The target was the Regulator of ribonuclease activity B domain-containing protein from Pseudomonadota.

Target sequence: MIKNFPNDDDGDVLKGLQEKGVDLNQPRKIEYYCYAENESVAFKIAAKIEDLGYQCDVFHDENASSIDKVYSVYCAQIMVPAYDDIIRTQSELNSALSNFNTKCDGWGTLVE

Starting minibinder: GPPRERKARIIFVKPDGSEVTRTAVAIEYPDEEEKLYRVVLDGEEREYTKKELIEAARERGLDVVRIITQK

Predicted structure:
Amino acid sequence: MIKNFPNDDDGDVLKGLQEKGVDLNQPRKIEYYCYAENESVAFKIAAKIEDLGYQCDVFHDENASSIDKVYSVYCAQIMVPAYDDIIRTQSELNSALSNFNTKCDGWGTLVE
Amino acid sequence: GPPRERKARIIFVKPDGSEVTRTAVAIEYPDEEEKLYRVVLDGEEREYTKKELIEAARERGLDVVRIITQK
Repeated sequence: MIKNFPNDDDGDVLKGLQEKGVDLNQPRKIEYYCYAENESVAFKIAAKIEDLGYQCDVFHDENASSIDKVYSVYCAQIMVPAYDDIIRTQSELNSALSNFNTKCDGWGTLVE
Repeated sequence: GPPRERKARIIFVKPDGSEVTRTAVAIEYPDEEEKLYRVVLDGEEREYTKKELIEAARERGLDVVRIITQK
């Protein structure tokens, strides 16, 4: 049976995962990401979010189309990707990110 | 000497506009100018230059839109 999700960006991600065969009732490694203004800030963000229990990695796009997309931080945890929990997690991350003039810009998981 | 390896992500776009992400390893050999990417495509792992990766993806109906490497 196909689940119905809200018509918003997060609902669209969940719908896409379901269409790719992801079992949304099982815990999965969910990655949340944000952009950082420079490398130093990216590592400070990573350290802060790791203190919340995430595994964070800093990435660099050597061919970024704009300077504000050169550095990104991907922060992962194991969770059941229920819509309400995804929304709450992004809110909690955005509170932690507020001191860095950035916000969660998206989330997802890797599907083969 | 041994090559440097870093985690990477390859972001592809399908014809319908949706994105697909693959994990990869970016590889820098000491005596080579061009970076390589080790990626599994269709169950086969291979090392590609950026140009070869773009070409291999297009053979599969995918456009490479972003390559990011771990710092």

All structures and binding effects were computed, not measured.

## Design 1: Thr23Asn, Thr69Val

Computed for Thr23Asn with Thr69Val: tighter binding than the starting design. On binder strand 5, Val69 kept threonine's backbone hydrogen bond to target His60 and added packing against target Glu62. Binder Lys50 and Ile67 also gained contacts with that glutamate, while binder Tyr37 lost one. Position 23, on strand 2, only grazed the target before and after, so valine seemed the likelier contributor, though neither swap was isolated. Both entered the running best.

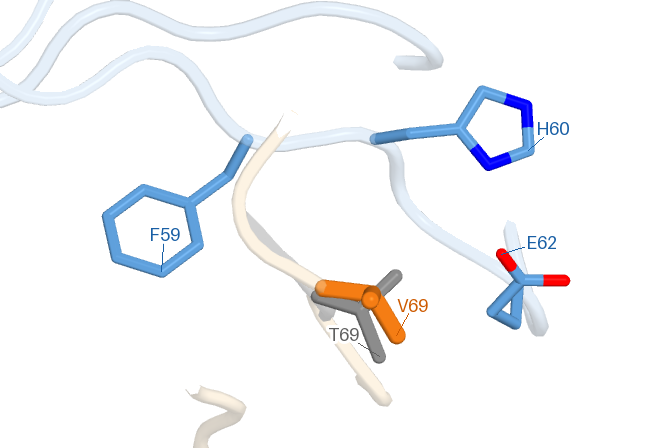
Thr69Val by target His60 and Glu62, with the old side chain gray, the new orange and target residues blue. The close-ups each come from a single predicted structure, whose polar contacts are dashed; only those that persist from model to model count as bonds in the text.

## Design 2: Arg66Leu, Lys71Phe

In the Arg66Leu, Lys71Phe mutant, predicted binding was greatly diminished. Binder Arg66, on strand 5, had formed a salt bridge with target Asp61, and the binder's terminal Lys71 another with target Glu39. Hydrophobic replacements could supply neither, a plausible cause, although no reliable pose emerged.

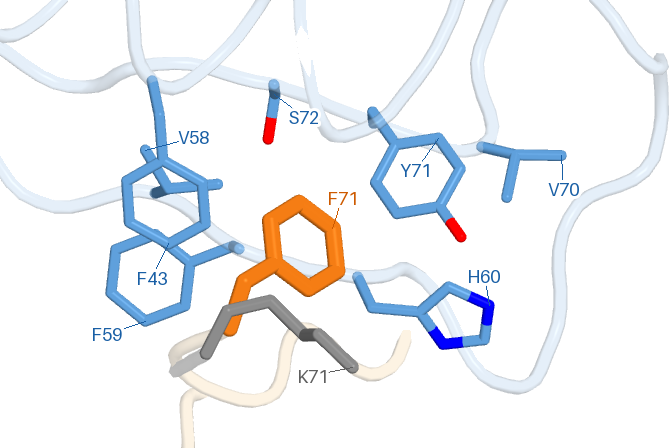
Lys71Phe overlaid on the earlier pose, by target Phe43 and His60.

## Design 3: Arg66Ile, Gln70Ile

In terms of predicted binding, Arg66Ile with Gln70Ile made the binder far inferior to the running best. The complex could not be modelled confidently. Isoleucine could reproduce neither the arginine's bonds to target Tyr35 and Asp61 nor, further along strand 5, the glutamine's hydrogen bond to target Asp57.

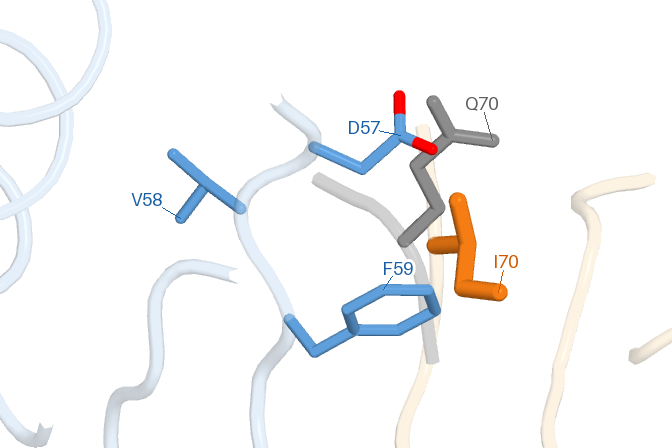
Gln70Ile overlaid on the earlier pose, by target Asp57 and Phe59.

## Design 4: Val65Pro, Val69Pro

For the binder carrying Val65Pro and Val69Pro, modelled association was strongly disfavored relative to the running best, and its placement was uncertain. Binder Val65 had only brushed target Asn63, but Val69 had paired with the backbone of target His60. Proline lacks an amide hydrogen and fits strands poorly, so the swaps probably disrupted strand 5.

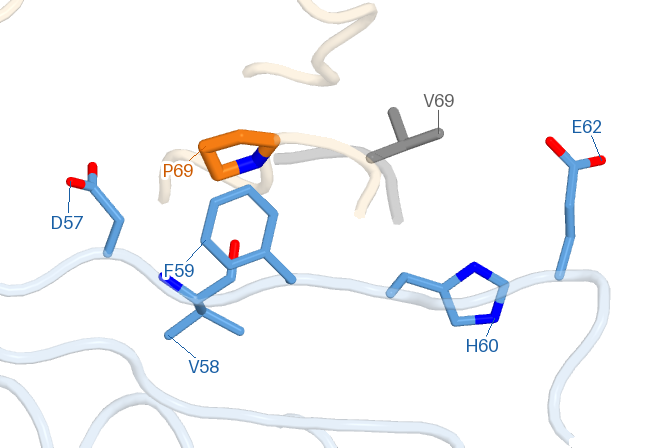
Val69Pro by target His60 and Glu62.

## Design 5: Arg66Asn

The call for Arg66Asn: predicted binding was sharply down. Asparagine hydrogen-bonded to target Asp61 but gave up the salt bridge and the contacts with target Tyr35. Binder Thr21 also left target Leu110. This lone swap suggested that arginine's charge and reach both mattered.

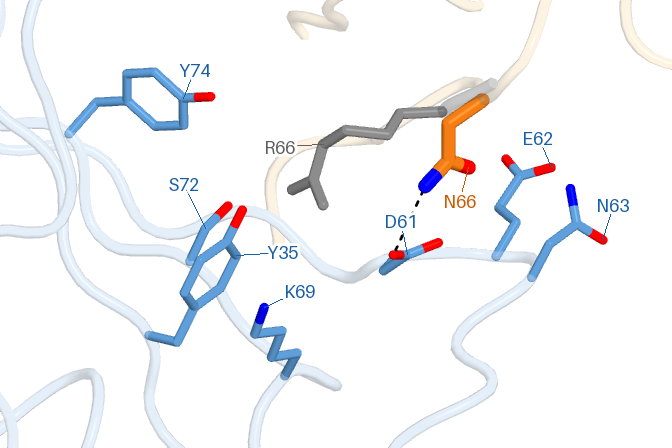
Arg66Asn by target Tyr35 and Asp61.

## Design 6: Val69Ile, Gln70Lys

Val69Ile with Gln70Lys was evaluated for its effect on binding, and the prediction was roughly neutral. Lysine replaced a hydrogen bond to target Asp57 with a salt bridge. Isoleucine kept the backbone pairing, but it and binder Ile67 no longer rested against target Glu62, and binder Lys50 lost its bond there. Gains and losses may have cancelled; the running best stayed.

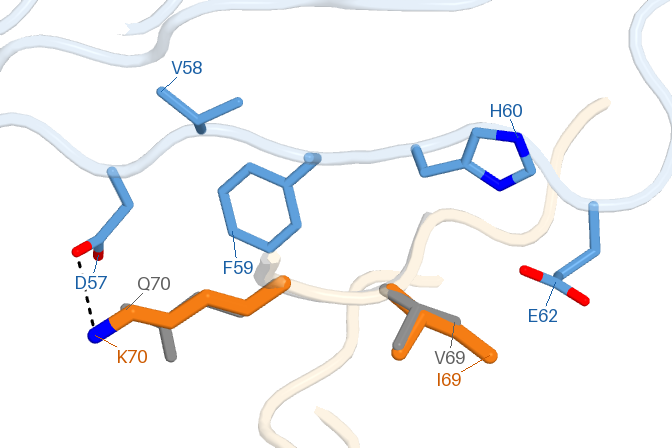
Val69Ile and Gln70Lys by target Asp57, His60 and Glu62.

## Design 7: Lys50Ala, Arg66Glu

Computed for Lys50Ala with Arg66Glu: much weaker binding, without a dependable pose. From the binder's helix, Lys50 had hydrogen-bonded to target Asn63 and the Glu62 backbone, which alanine's methyl group could not do. Glutamate at 66 was also likely to repel target Asp61.

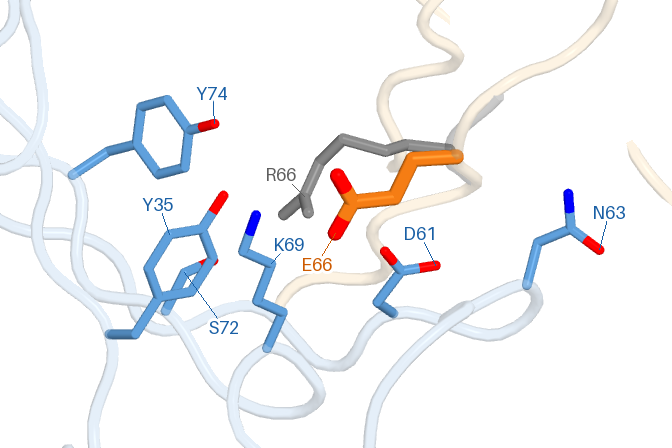
Arg66Glu overlaid on the earlier pose, by target Tyr35 and Asp61.

## Design 8: Val64Pro, Ile67Leu

In the Val64Pro, Ile67Leu mutant, predicted binding fell steeply, and no convincing complex emerged. On binder strand 5, Val64 had been peripheral, whereas Ile67 had made backbone bonds to target Asp61 and Glu62. Replacing strand-favoring, beta-branched residues may have unsettled that pairing.

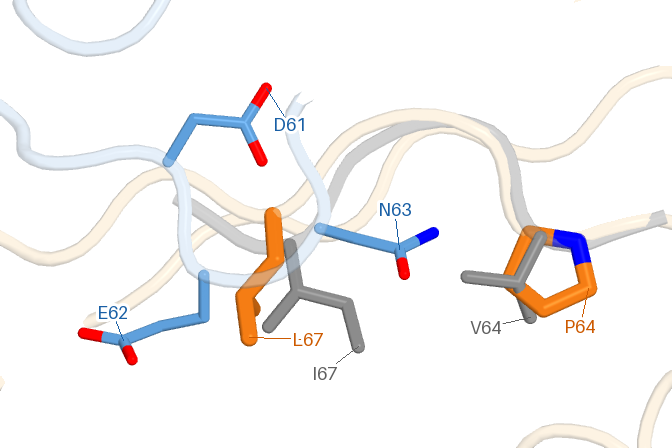
Val64Pro and Ile67Leu overlaid on the earlier pose, by target Glu62 and Asn63.

## Design 9: Val64Ala, Lys71His

For binding, Val64Ala with Lys71His was expected to leave the binder inferior to the running best. Alanine made no stable contact. Histidine reached target Tyr71 but traded the salt bridge with target Glu39 for a hydrogen bond. Binder Lys50 and Arg66 also lost hydrogen bonds, so the cost may have been distributed.

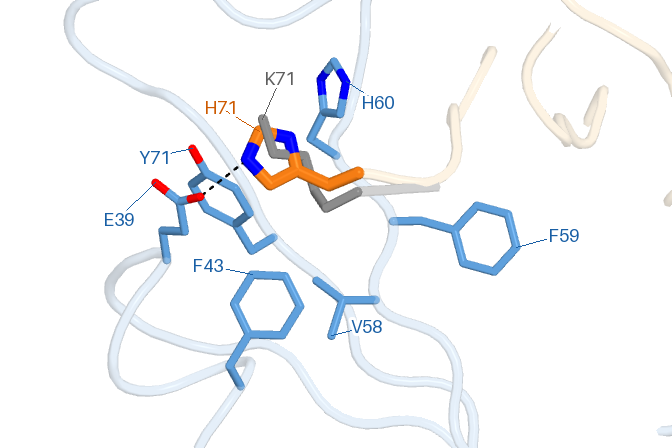
Lys71His by target Glu39, Phe43 and Tyr71.

## Design 10: Val69Leu, Gln70Glu

With Val69Leu and Gln70Glu, modelled association was heavily disfavored relative to the running best. No trustworthy pose resulted, but glutamate presumably faced repulsion from target Asp57, and leucine may have fitted against target Glu62 less well than valine.

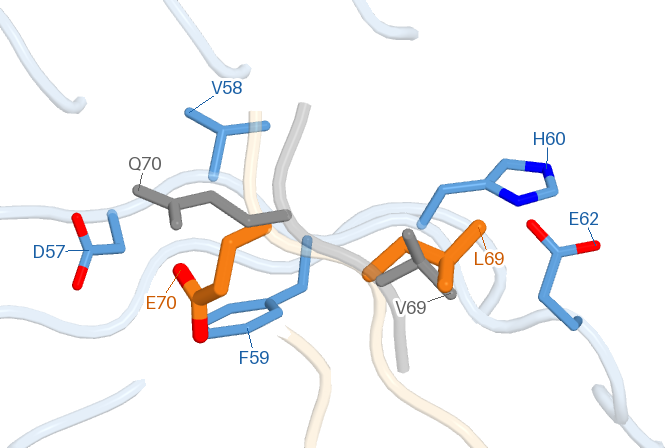
Val69Leu and Gln70Glu overlaid on the earlier pose, by target Asp57 and Glu62.

## Design 11: Asn23Thr, Ile67Lys

The call for Asn23Thr with Ile67Lys: computed binding was far down, with the pose unresolved. The first swap restored a peripheral starting residue. Suspicion therefore fell on the flexible lysine, which replaced an isoleucine nestled against target Glu62 and Asn63.

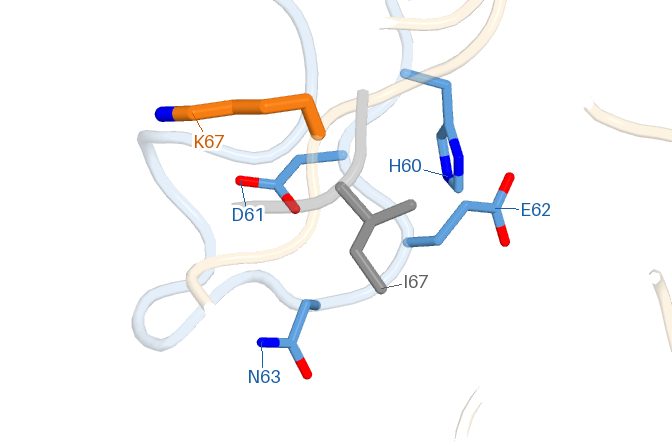
Ile67Lys overlaid on the earlier pose, by target Glu62 and Asn63.

## Design 12: Gln70Lys

Gln70Lys was evaluated alone, and the binding prediction was strongly favorable. Lysine stayed against target Phe59 and formed a salt bridge with target Asp57, apparently suiting the acid better than neutral glutamine had. Binder Tyr37 and Val64 gained hydrogen bonds, while binder Lys7 lost its bridge to Asp57 and Arg66 its bond to target Tyr35. This became the running best, and implied that Val69Ile had masked the benefit in design 6.

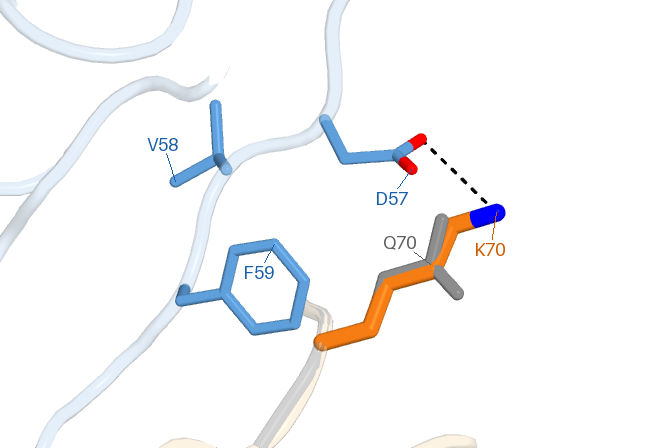
Gln70Lys by target Asp57 and Phe59.

## Design 13: Arg9Met, Arg66Thr

Computed for Arg9Met with Arg66Thr: far weaker binding than the new running best. On binder strand 1, methionine lay against target Phe59 and Tyr74 but forfeited the salt bridge to target Glu31. Threonine scarcely reached target Asp61. Losing these charge pairs probably outweighed any new packing.

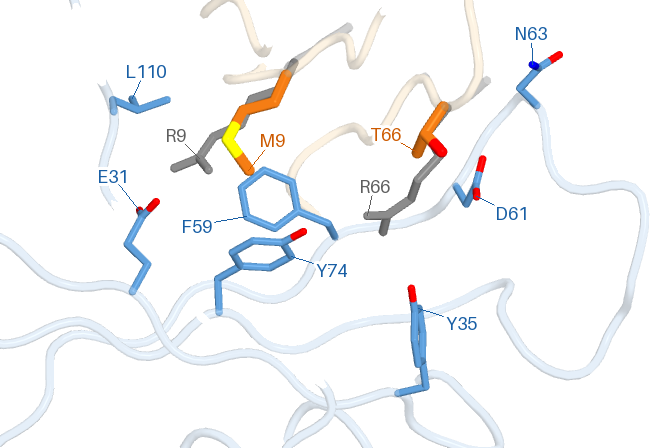
Arg9Met and Arg66Thr by target Glu31, Phe59 and Asp61.

## Design 14: Ile68Leu, Lys71Leu

In the Ile68Leu, Lys71Leu mutant, predicted binding was enhanced. On binder strand 5, Leu68 retained contacts with target Phe59, Asp61 and Tyr74. Binder Leu71 lost the salt bridge but packed more broadly, adding target Glu39, Phe59 and Tyr71 to Phe43, Val58 and His60; this largely aromatic patch plausibly suited leucine. Binder Arg66 exchanged its salt bridge for contacts with target Tyr33, and binder Glu19 gained a backbone hydrogen bond to target Lys20. Both swaps were carried forward, their separate contributions unknown.

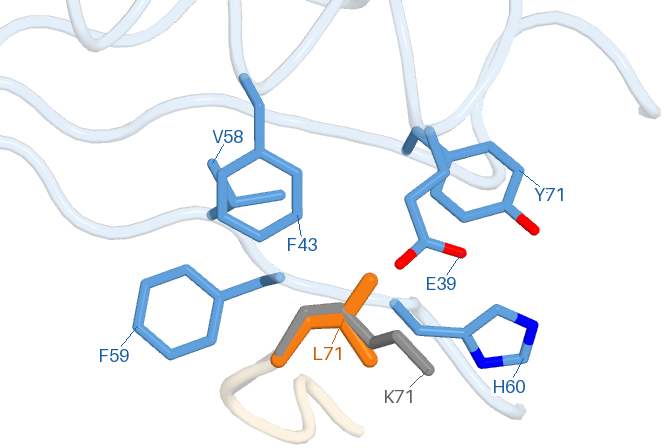
Lys71Leu by target Glu39, Phe43 and Tyr71.

## Design 15: Val69Ser, Lys70Glu

In predicted binding, Val69Ser with Lys70Glu left the binder far below the running best. Serine kept the backbone bond to target His60 but lost the packing against target Glu62, as did binder Lys35. Glutamate placed a negative charge beside target Asp57, likely turning attraction into repulsion.

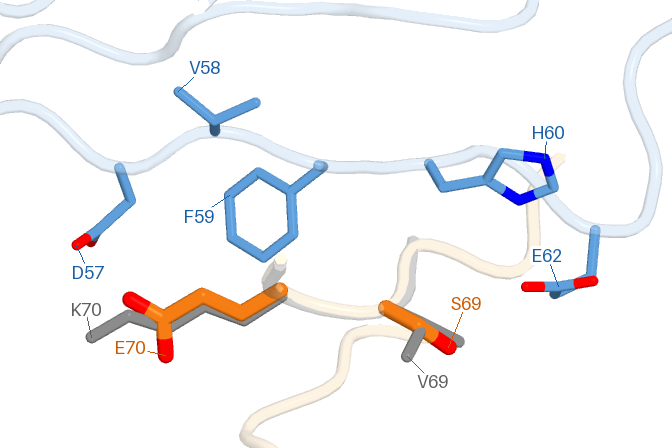
Val69Ser and Lys70Glu by target Asp57, His60 and Glu62.

## Design 16: Ile67Pro, Lys70Met

For the binder carrying Ile67Pro and Lys70Met, computed association was much less favored than for the running best, and no firm pose was found. Proline probably disturbed backbone pairing with target Glu62, while methionine could not form the salt bridge to target Asp57.

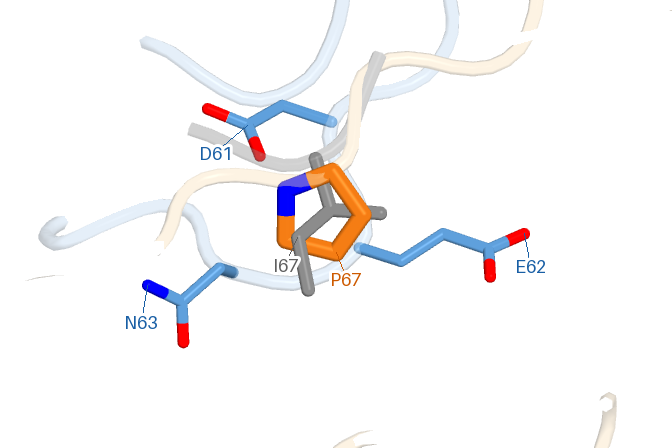
Ile67Pro overlaid on the earlier pose, by target Asp61 and Glu62.

## Design 17: Lys50Gln, Leu68Glu

The call for Lys50Gln with Leu68Glu: predicted binding was down. Glutamine kept the hydrogen bond to target Asn63 but lost the one to Glu62. Glutamate gained hydrogen bonds to target Ser72 and Tyr74 but stopped packing against target Asp61. Making the binder more negative near this acidic surface may have cost more than the new bonds returned.

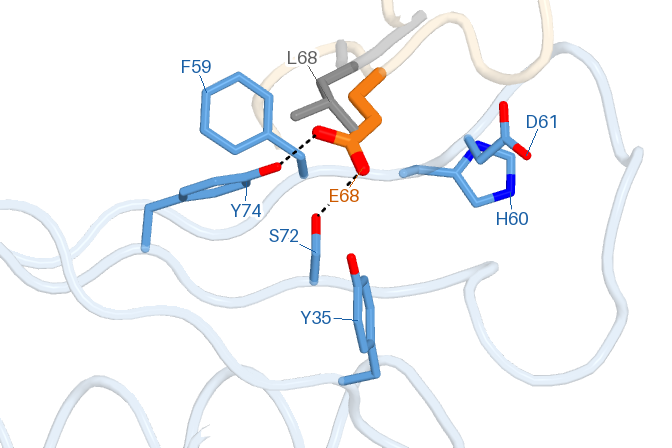
Leu68Glu by target Asp61, Ser72 and Tyr74.

## The overall best and the target's preferences

Design 14 was the overall best, carrying Thr23Asn, Ile68Leu, Thr69Val, Gln70Lys and Lys71Leu. Its interface was modelled confidently, and its predicted binding was far better than at the start.

Final sequence: GPPRERKARIIFVKPDGSEVTRNAVAIEYPDEEEKLYRVVLDGEEREYTKKELIEAARERGLDVVRILVKL

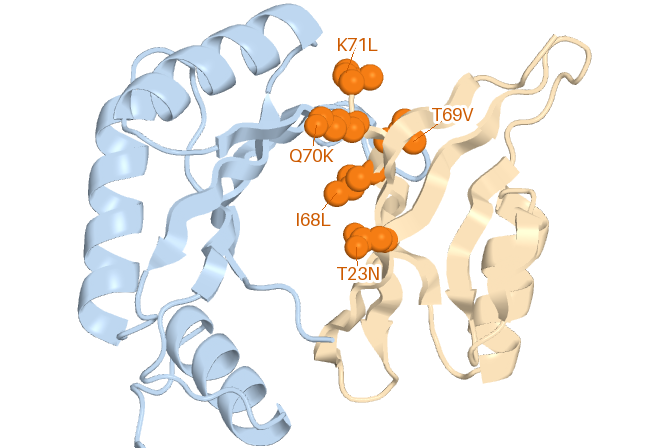
The final complex, with the target pale blue, the binder pale orange and changed side chains as orange spheres.

The predictions favored a binder strand whose positions 67, 69 and terminal 71 paired with the backbones of target Glu62, His60 and Val58. Along it, the clearest preferences were arginine at 66, reaching target Asp61 and nearby tyrosines, and lysine at 70, facing target Asp57. Valine was preferred at 69, where even isoleucine appeared costly.

On the less direct evidence of paired swaps, the predictions also favored binder Ile67, Leu68 and Leu71 for packing, with binder Arg9 facing target Glu31 and binder Lys50 facing target Glu62 and Asn63. They disfavored designs with proline in the pairing strand, shorter side chains at binder position 66, or acidic residues at 66, 68 or 70.